Changing a nanobody against a SnoaL-like protein

The target is a SnoaL-like domain-containing protein from Actinomycetes.

Target sequence: MTPSEIFDSMRARWLANLPTCEADSLADDVVIETPFAAPGRPTRTEGKQRVLEYTQAGRAVFPVRFDDCRNVVVHETADPEVIVVEYELVGTHTATGVTASAPFIGVLRTRDGKLAHWREYQHTLAIAQAVGQA

Starting nanobody, numbered sequentially like the target: QVQLVESGGGVVQAGGSLRLSCAASGSTLSKYPNAWYRQAPGNVRRLVAAINERYGIINYEDSVRGRFTISRDNAENTVSLQMNSLKPEDTAIYYCNVLDLEYWGDPPIESWGQGTQVTVSS

The two are predicted to dock like this:
Amino acid sequence: MTPSEIFDSMRARWLANLPTCEADSLADDVVIETPFAAPGRPTRTEGKQRVLEYTQAGRAVFPVRFDDCRNVVVHETADPEVIVVEYELVGTHTATGVTASAPFIGVLRTRDGKLAHWREYQHTLAIAQAVGQA
Amino acid sequence: QVQLVESGGGVVQAGGSLRLSCAASGSTLSKYPNAWYRQAPGNVRRLVAAINERYGIINYEDSVRGRFTISRDNAENTVSLQMNSLKPEDTAIYYCNVLDLEYWGDPPIESWGQGTQVTVSS
């Protein structure tokens, strides 16, 4: 899969309220980074088992159901295995029914058709407001 | 440091039931979401059931939905997994953990207990 096809799969999975990643789409040494994570939160998750645990947990207990992933802009790079993608996730809080959105930038790298690295720059304040408004 | 002790595993015939229990020390379970994971031989550890009482969320892996029930006893600081209609495919080591989540989901804490073995014979 290309990096853009990997992102399209992630987007489809978010909108189906599924974990972001499947095991078969991940390199064994995959890395996820979240450089803007709130203080005290991990900014780096390494390895296929840890990444699967991470993305499963996020869908299992996060109090927001995703309604849309919009304003998607894919920037191709000189490396065909790397893209930069801008996107906005729209979600509804499962307890309050309040809808909110947050913008993101993701840098995705593939290797041998599998996700090898995903660095997601999150709008941490918007996310915190969306989950804390309950 | 959070320490987790799983118990209640054993050998059971297909169609039988088991109740797993997880006790935590070094943290109060009610402050965080909790989950049960399982790991069959040769496979990665995968989430089976999760509970986030703060937001009224309970979720299950599709293969166990309707057969397994996660619950939490805040007075005893334990989380449990009632497993009914067990199948040979449920054979695995079962682990509990604390999920330190506020945003898109953080991984479980890196410290795992020893787990509890569940073996379902046909």

All structures and binding effects here are computed estimates, untested by experiment.

What happens when L101F and P107F are made together in the binder's CDR3?

Result: Predicted binding is improved, and this mutant becomes the best design so far. Leu101 lay against target Ala57 and Val61, whereas Phe101 meets Arg41. Phe107 keeps the proline's contact with target Tyr54 but loses Pro42. The pairing leaves each change's share unclear.

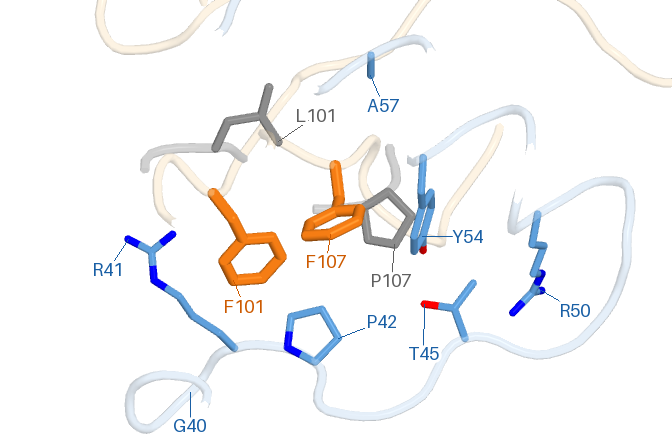
L101F and P107F near target Arg41, Pro42 and Tyr54, with old side chains gray, new ones orange and target residues blue. These views use one predicted model apiece and draw its polar contacts as dashes; only those that persist from model to model count as bonds in the text.

How does Y103W, also in CDR3, compare with that design?

Result: Predicted binding is essentially unchanged, so Tyr103 stays. The tyrosine rests on target Arg41 and Ile127, while the larger tryptophan only grazes Phe62 and Ile127, apparently making little use of its extra surface.

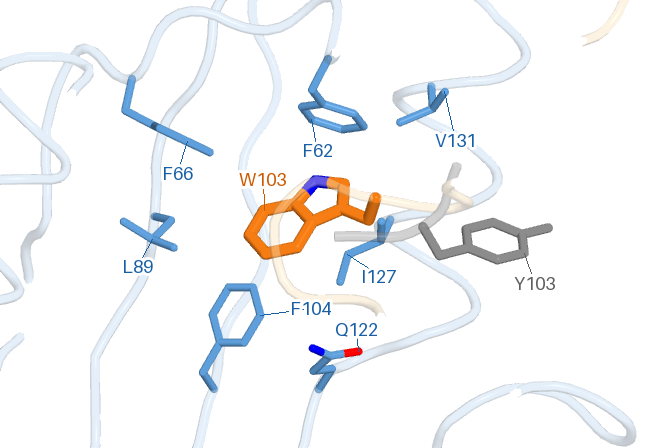
Y103W with target Phe62, Phe66 and Ile127.

What about Y55T in CDR2 together with E102D in CDR3?

Result: The modelled interaction gets weaker, and neither change is kept. Tyr55 lay against target Pro63 and His93 and hydrogen-bonded to the Val131 backbone; Glu102 hydrogen-bonded to target Gln133. Shorter side chains may not reach these partners, but the mutant cannot be placed reliably.

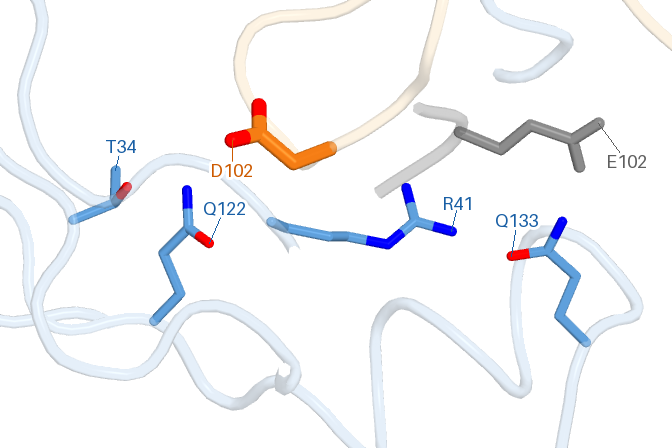
E102D laid onto the earlier pose, with target Arg41 and Gln133.

What follows from N52H in CDR2 plus E110K in CDR3?

Result: The score is about level, and the pair is set aside. Like the asparagine, His52 touches target Val61 and hydrogen-bonds to its backbone. Glu110 only brushed target Arg50 and Lys110 has no stable partner, so little seems to be at stake in the charge reversal.

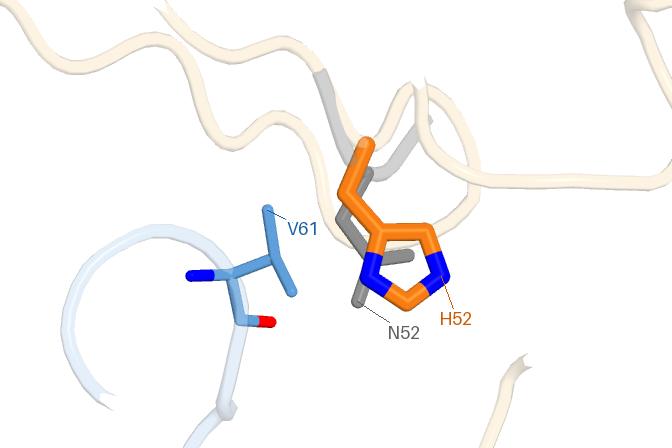
N52H beside target Val61.

How does the binder fare with Y55N alone?

Result: Predicted binding is reduced, so Tyr55 remains. The mutant's pose is uncertain, but a small polar amide probably cannot replace a ring lying against target Pro63 and His93.

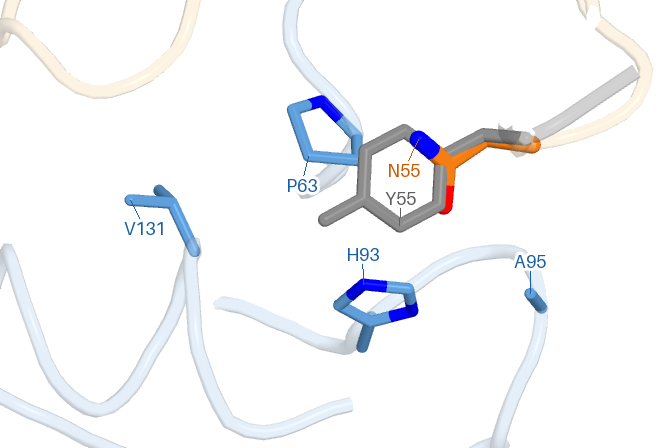
Y55N with target Pro63, His93 and Val131.

What does E102P do in CDR3?

Result: This mutant is far inferior by the score and is dropped. Proline cannot supply the glutamate's side-chain hydrogen bond to target Gln133, and it restricts the backbone. Either could matter, though no reliable pose shows which.

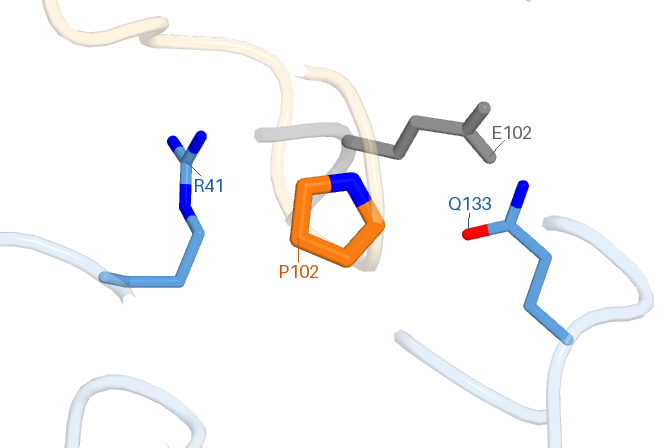
E102P with target Arg41 and Gln133.

What happens when CDR3 takes both F101W and Y103T?

Result: Predicted binding stays about the same, and neither is adopted. Position 101 moves from target Arg41 to Pro63 and Val131, while Thr103 keeps Arg41 but loses Ile127. A gain at one position might offset a loss at the other.

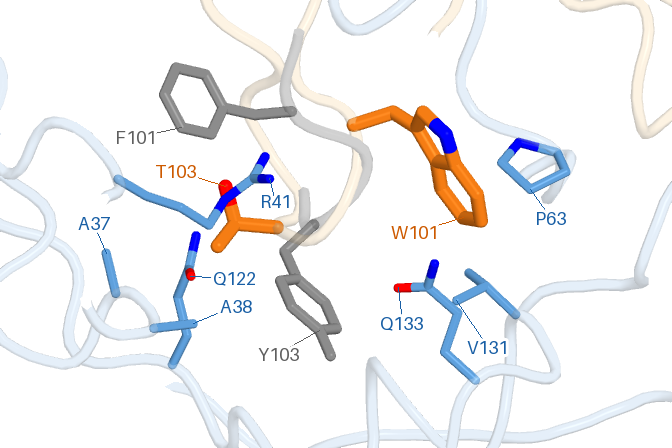
F101W and Y103T with target Arg41, Pro63 and Val131.

What is the effect of the charge reversal E102R?

Result: The modelled interaction weakens, so Glu102 is retained. Arginine would put a positive charge near target Arg41 and might disturb the hydrogen bond to Gln133. Without a dependable pose, this remains an inference.

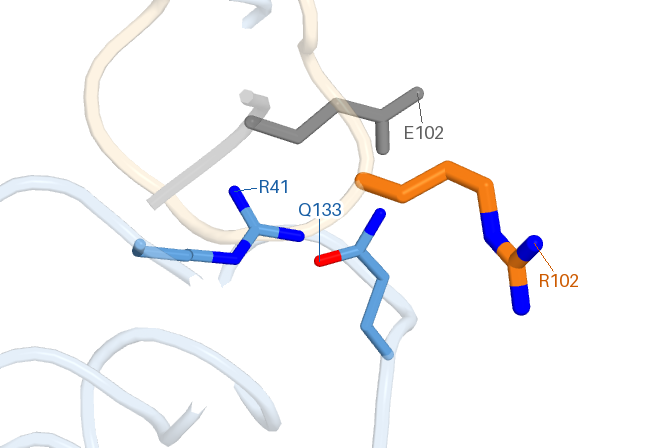
E102R laid onto the earlier pose, with target Arg41 and Gln133.

How does D100T in CDR3 fare?

Result: It is inferior by the score, and Asp100 stays. The aspartate only skims target Arg41, and threonine makes no lasting contact. So small a difference explains little, although the negative charge may help from a distance.

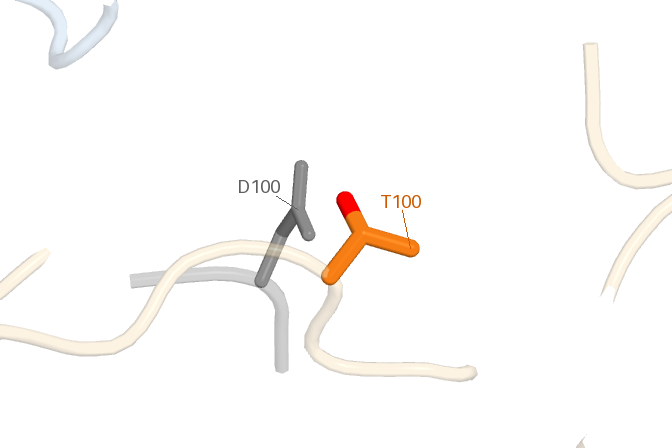
D100T, with no target residue close enough to draw.

What happens with F107P, which restores the starting residue?

Result: Predicted binding is greatly improved, making this the best design so far. Phe107 touched target Tyr54; Pro107 touches Thr34 and Pro42 as well, and its rigid ring may help shape CDR3. The binder shifts: Asp100 gains a backbone hydrogen bond with target Arg41 and Asp106 bonds to target Gln122, while Tyr55 loses its bond to target Val131. Only L101F now differs from the start, suggesting that it drove the first mutant's gain.

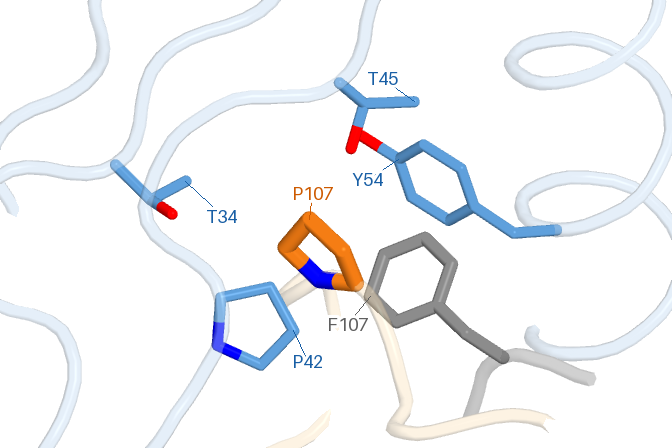
F107P, with the old binder laid onto the new pose, near target Thr34, Pro42 and Tyr54.

What does E102L do in this design?

Result: Predicted binding is sharply reduced, and the change is discarded. Glu102 now lies against target Arg41, whereas Leu102 meets Gln133. Binder Asp106 also loses its bond to target Gln122, and binder Ile109 leaves target Arg41 and Pro42. A long acidic side chain seems to suit this spot beside an arginine.

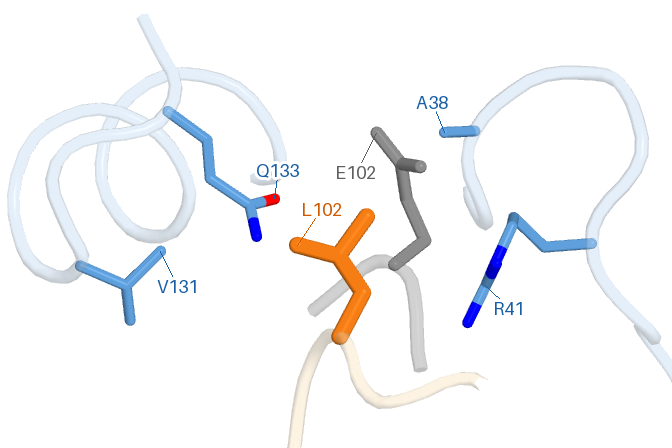
E102L with target Arg41 and Gln133.

How does F101I compare?

Result: The modelled interaction is weaker, so Phe101 is kept. Its ring covers Ala57, Gly58 and Val61 on a target helix, while isoleucine reaches only Ala57. A broad ring probably fits better over the space left by small alanine and glycine.

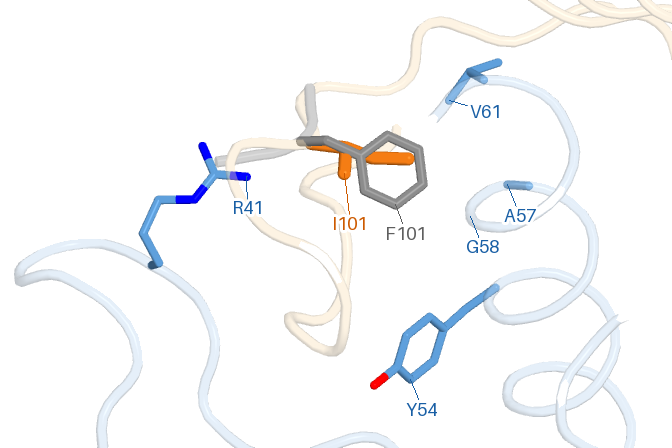
F101I with target Ala57, Gly58 and Val61.

What about Y103L?

Result: Predicted binding is reduced, and leucine is not adopted. It retains the tyrosine's contacts with target Thr124 and Ala128 but misses Ile127, suggesting that it offers too little nonpolar surface.

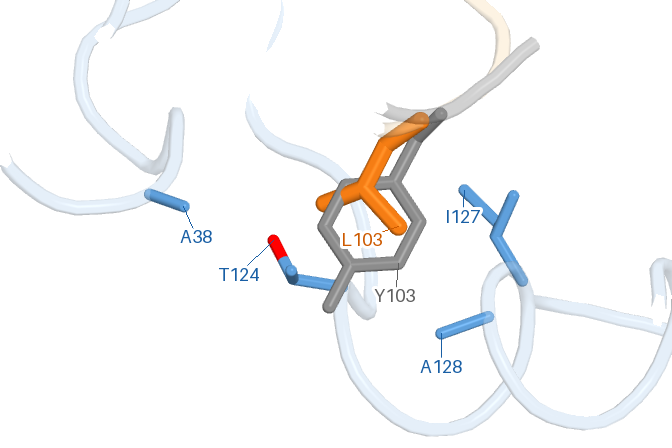
Y103L with target Thr124, Ile127 and Ala128.

What does Y103W do now that Pro107 is back?

Result: This mutant is superior by the score and becomes the best design so far. Tyr103 lay on target Thr124, Ile127 and Ala128. Trp103 enters a largely hydrophobic pocket of target Phe62, Phe66, Leu89, Phe104, Gln122 and Ile127, much of which binder Trp104 occupied at the start. The same change made no clear difference alongside Phe107, so its value appears to depend on the loop's arrangement.

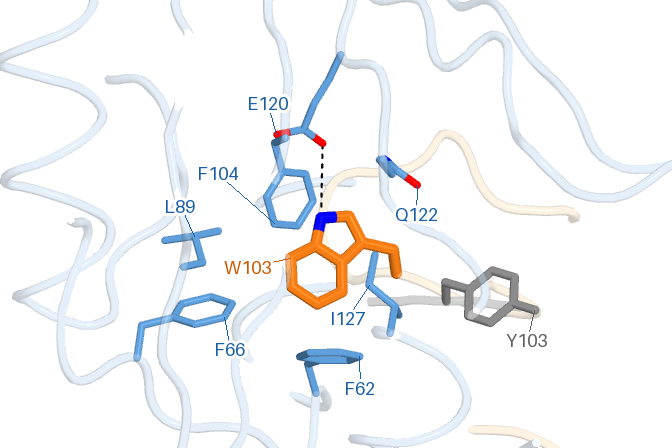
Y103W with target Phe62, Phe66, Leu89, Phe104 and Ile127.

What is the effect of D100N?

Result: The modelled interaction gets much weaker, so Asp100 remains. It formed a salt bridge and a backbone hydrogen bond with target Arg41; Asn100 holds no stable contact. The binder shifts, and its Trp103 loses target Phe66 and Phe104. Since asparagine is similar in size but neutral, charge is the likely explanation.

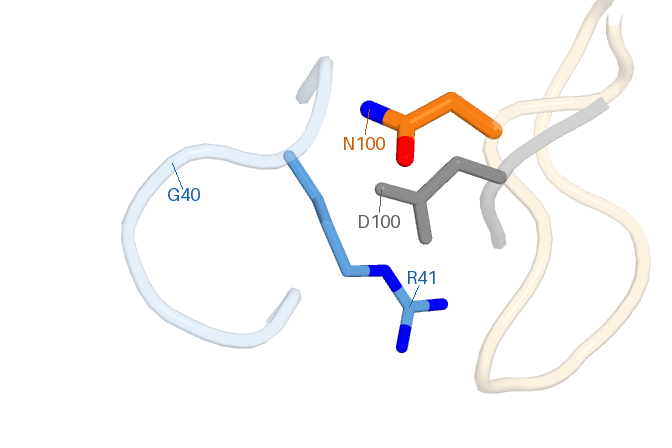
D100N with target Gly40 and Arg41.

How does Y55M in CDR2 fare?

Result: Predicted binding falls steeply, and Tyr55 is retained. Methionine still touches target Pro63 but loses His93. As with asparagine, the missing flat aromatic ring may be responsible.

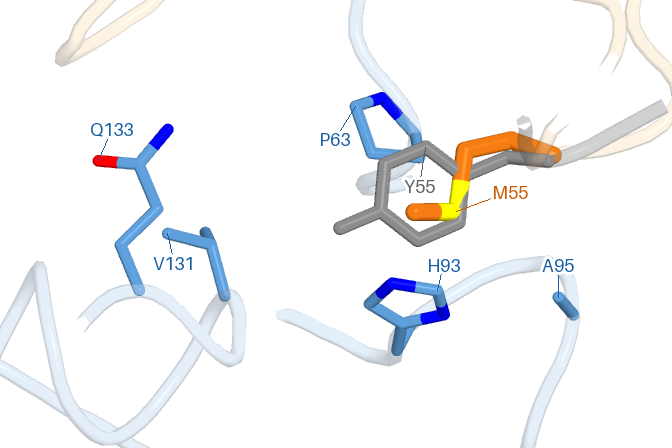
Y55M with target Pro63 and His93.

What happens when L99F and W104P are combined in CDR3?

Result: Predicted binding is improved, and both changes are kept. Leu99 hardly reached target Ala57, while Phe99 rests on Ala57 and Val61. Trp104 touched target Trp14, Pro19, Thr20, Arg59, Phe62 and Phe66; Pro104 meets just Gly58 and Phe62. Binder Asp100 also loses its backbone bond to target Arg41. Better helix coverage or a stiffer loop may outweigh these losses, but neither change was tried alone.

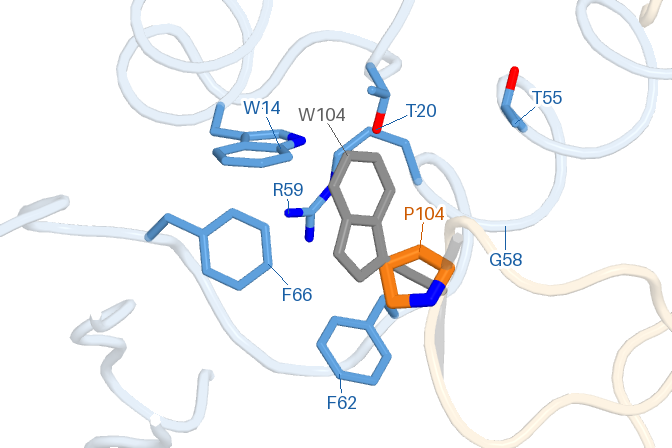
W104P with target Trp14, Thr20, Gly58 and Phe62.

That mutant is the best overall. It carries L99F, L101F, Y103W and W104P, has a confidently modelled interface and is far superior to the start by the score.

Final sequence: QVQLVESGGGVVQAGGSLRLSCAASGSTLSKYPNAWYRQAPGNVRRLVAAINERYGIINYEDSVRGRFTISRDNAENTVSLQMNSLKPEDTAIYYCNVFDFEWPGDPPIESWGQGTQVTVSS

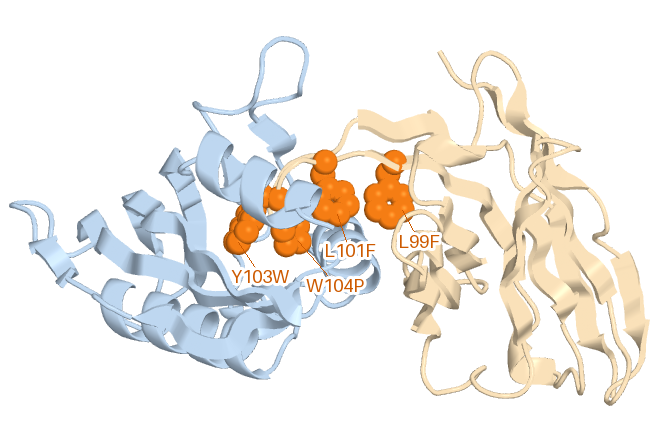
The final complex, with the target pale blue, the binder pale orange and side chains that differ from the start as orange spheres.

The predictions favor large nonpolar side chains in CDR3: tryptophan at binder position 103 for the target pocket around Phe62, Phe66, Leu89 and Phe104, and phenylalanine at 101 over the helix bearing Gly58 and Val61. Proline is preferred at 107, against target Tyr54. Phe99 and Pro104 are supported only as a pair.

They also favor acidic Asp100 and Glu102, both of which form salt bridges with target Arg41 in the final model, and aromatic Tyr55 against target Pro63 and His93. Binder position 52 seems to tolerate histidine and 110 lysine, though these were tried only together, in an earlier pose.

The changes to avoid, by these predictions, are removing the negative charge at binder position 100 or 102, replacing the ring at 55, putting phenylalanine at 107, and using isoleucine at 101 or leucine at 103.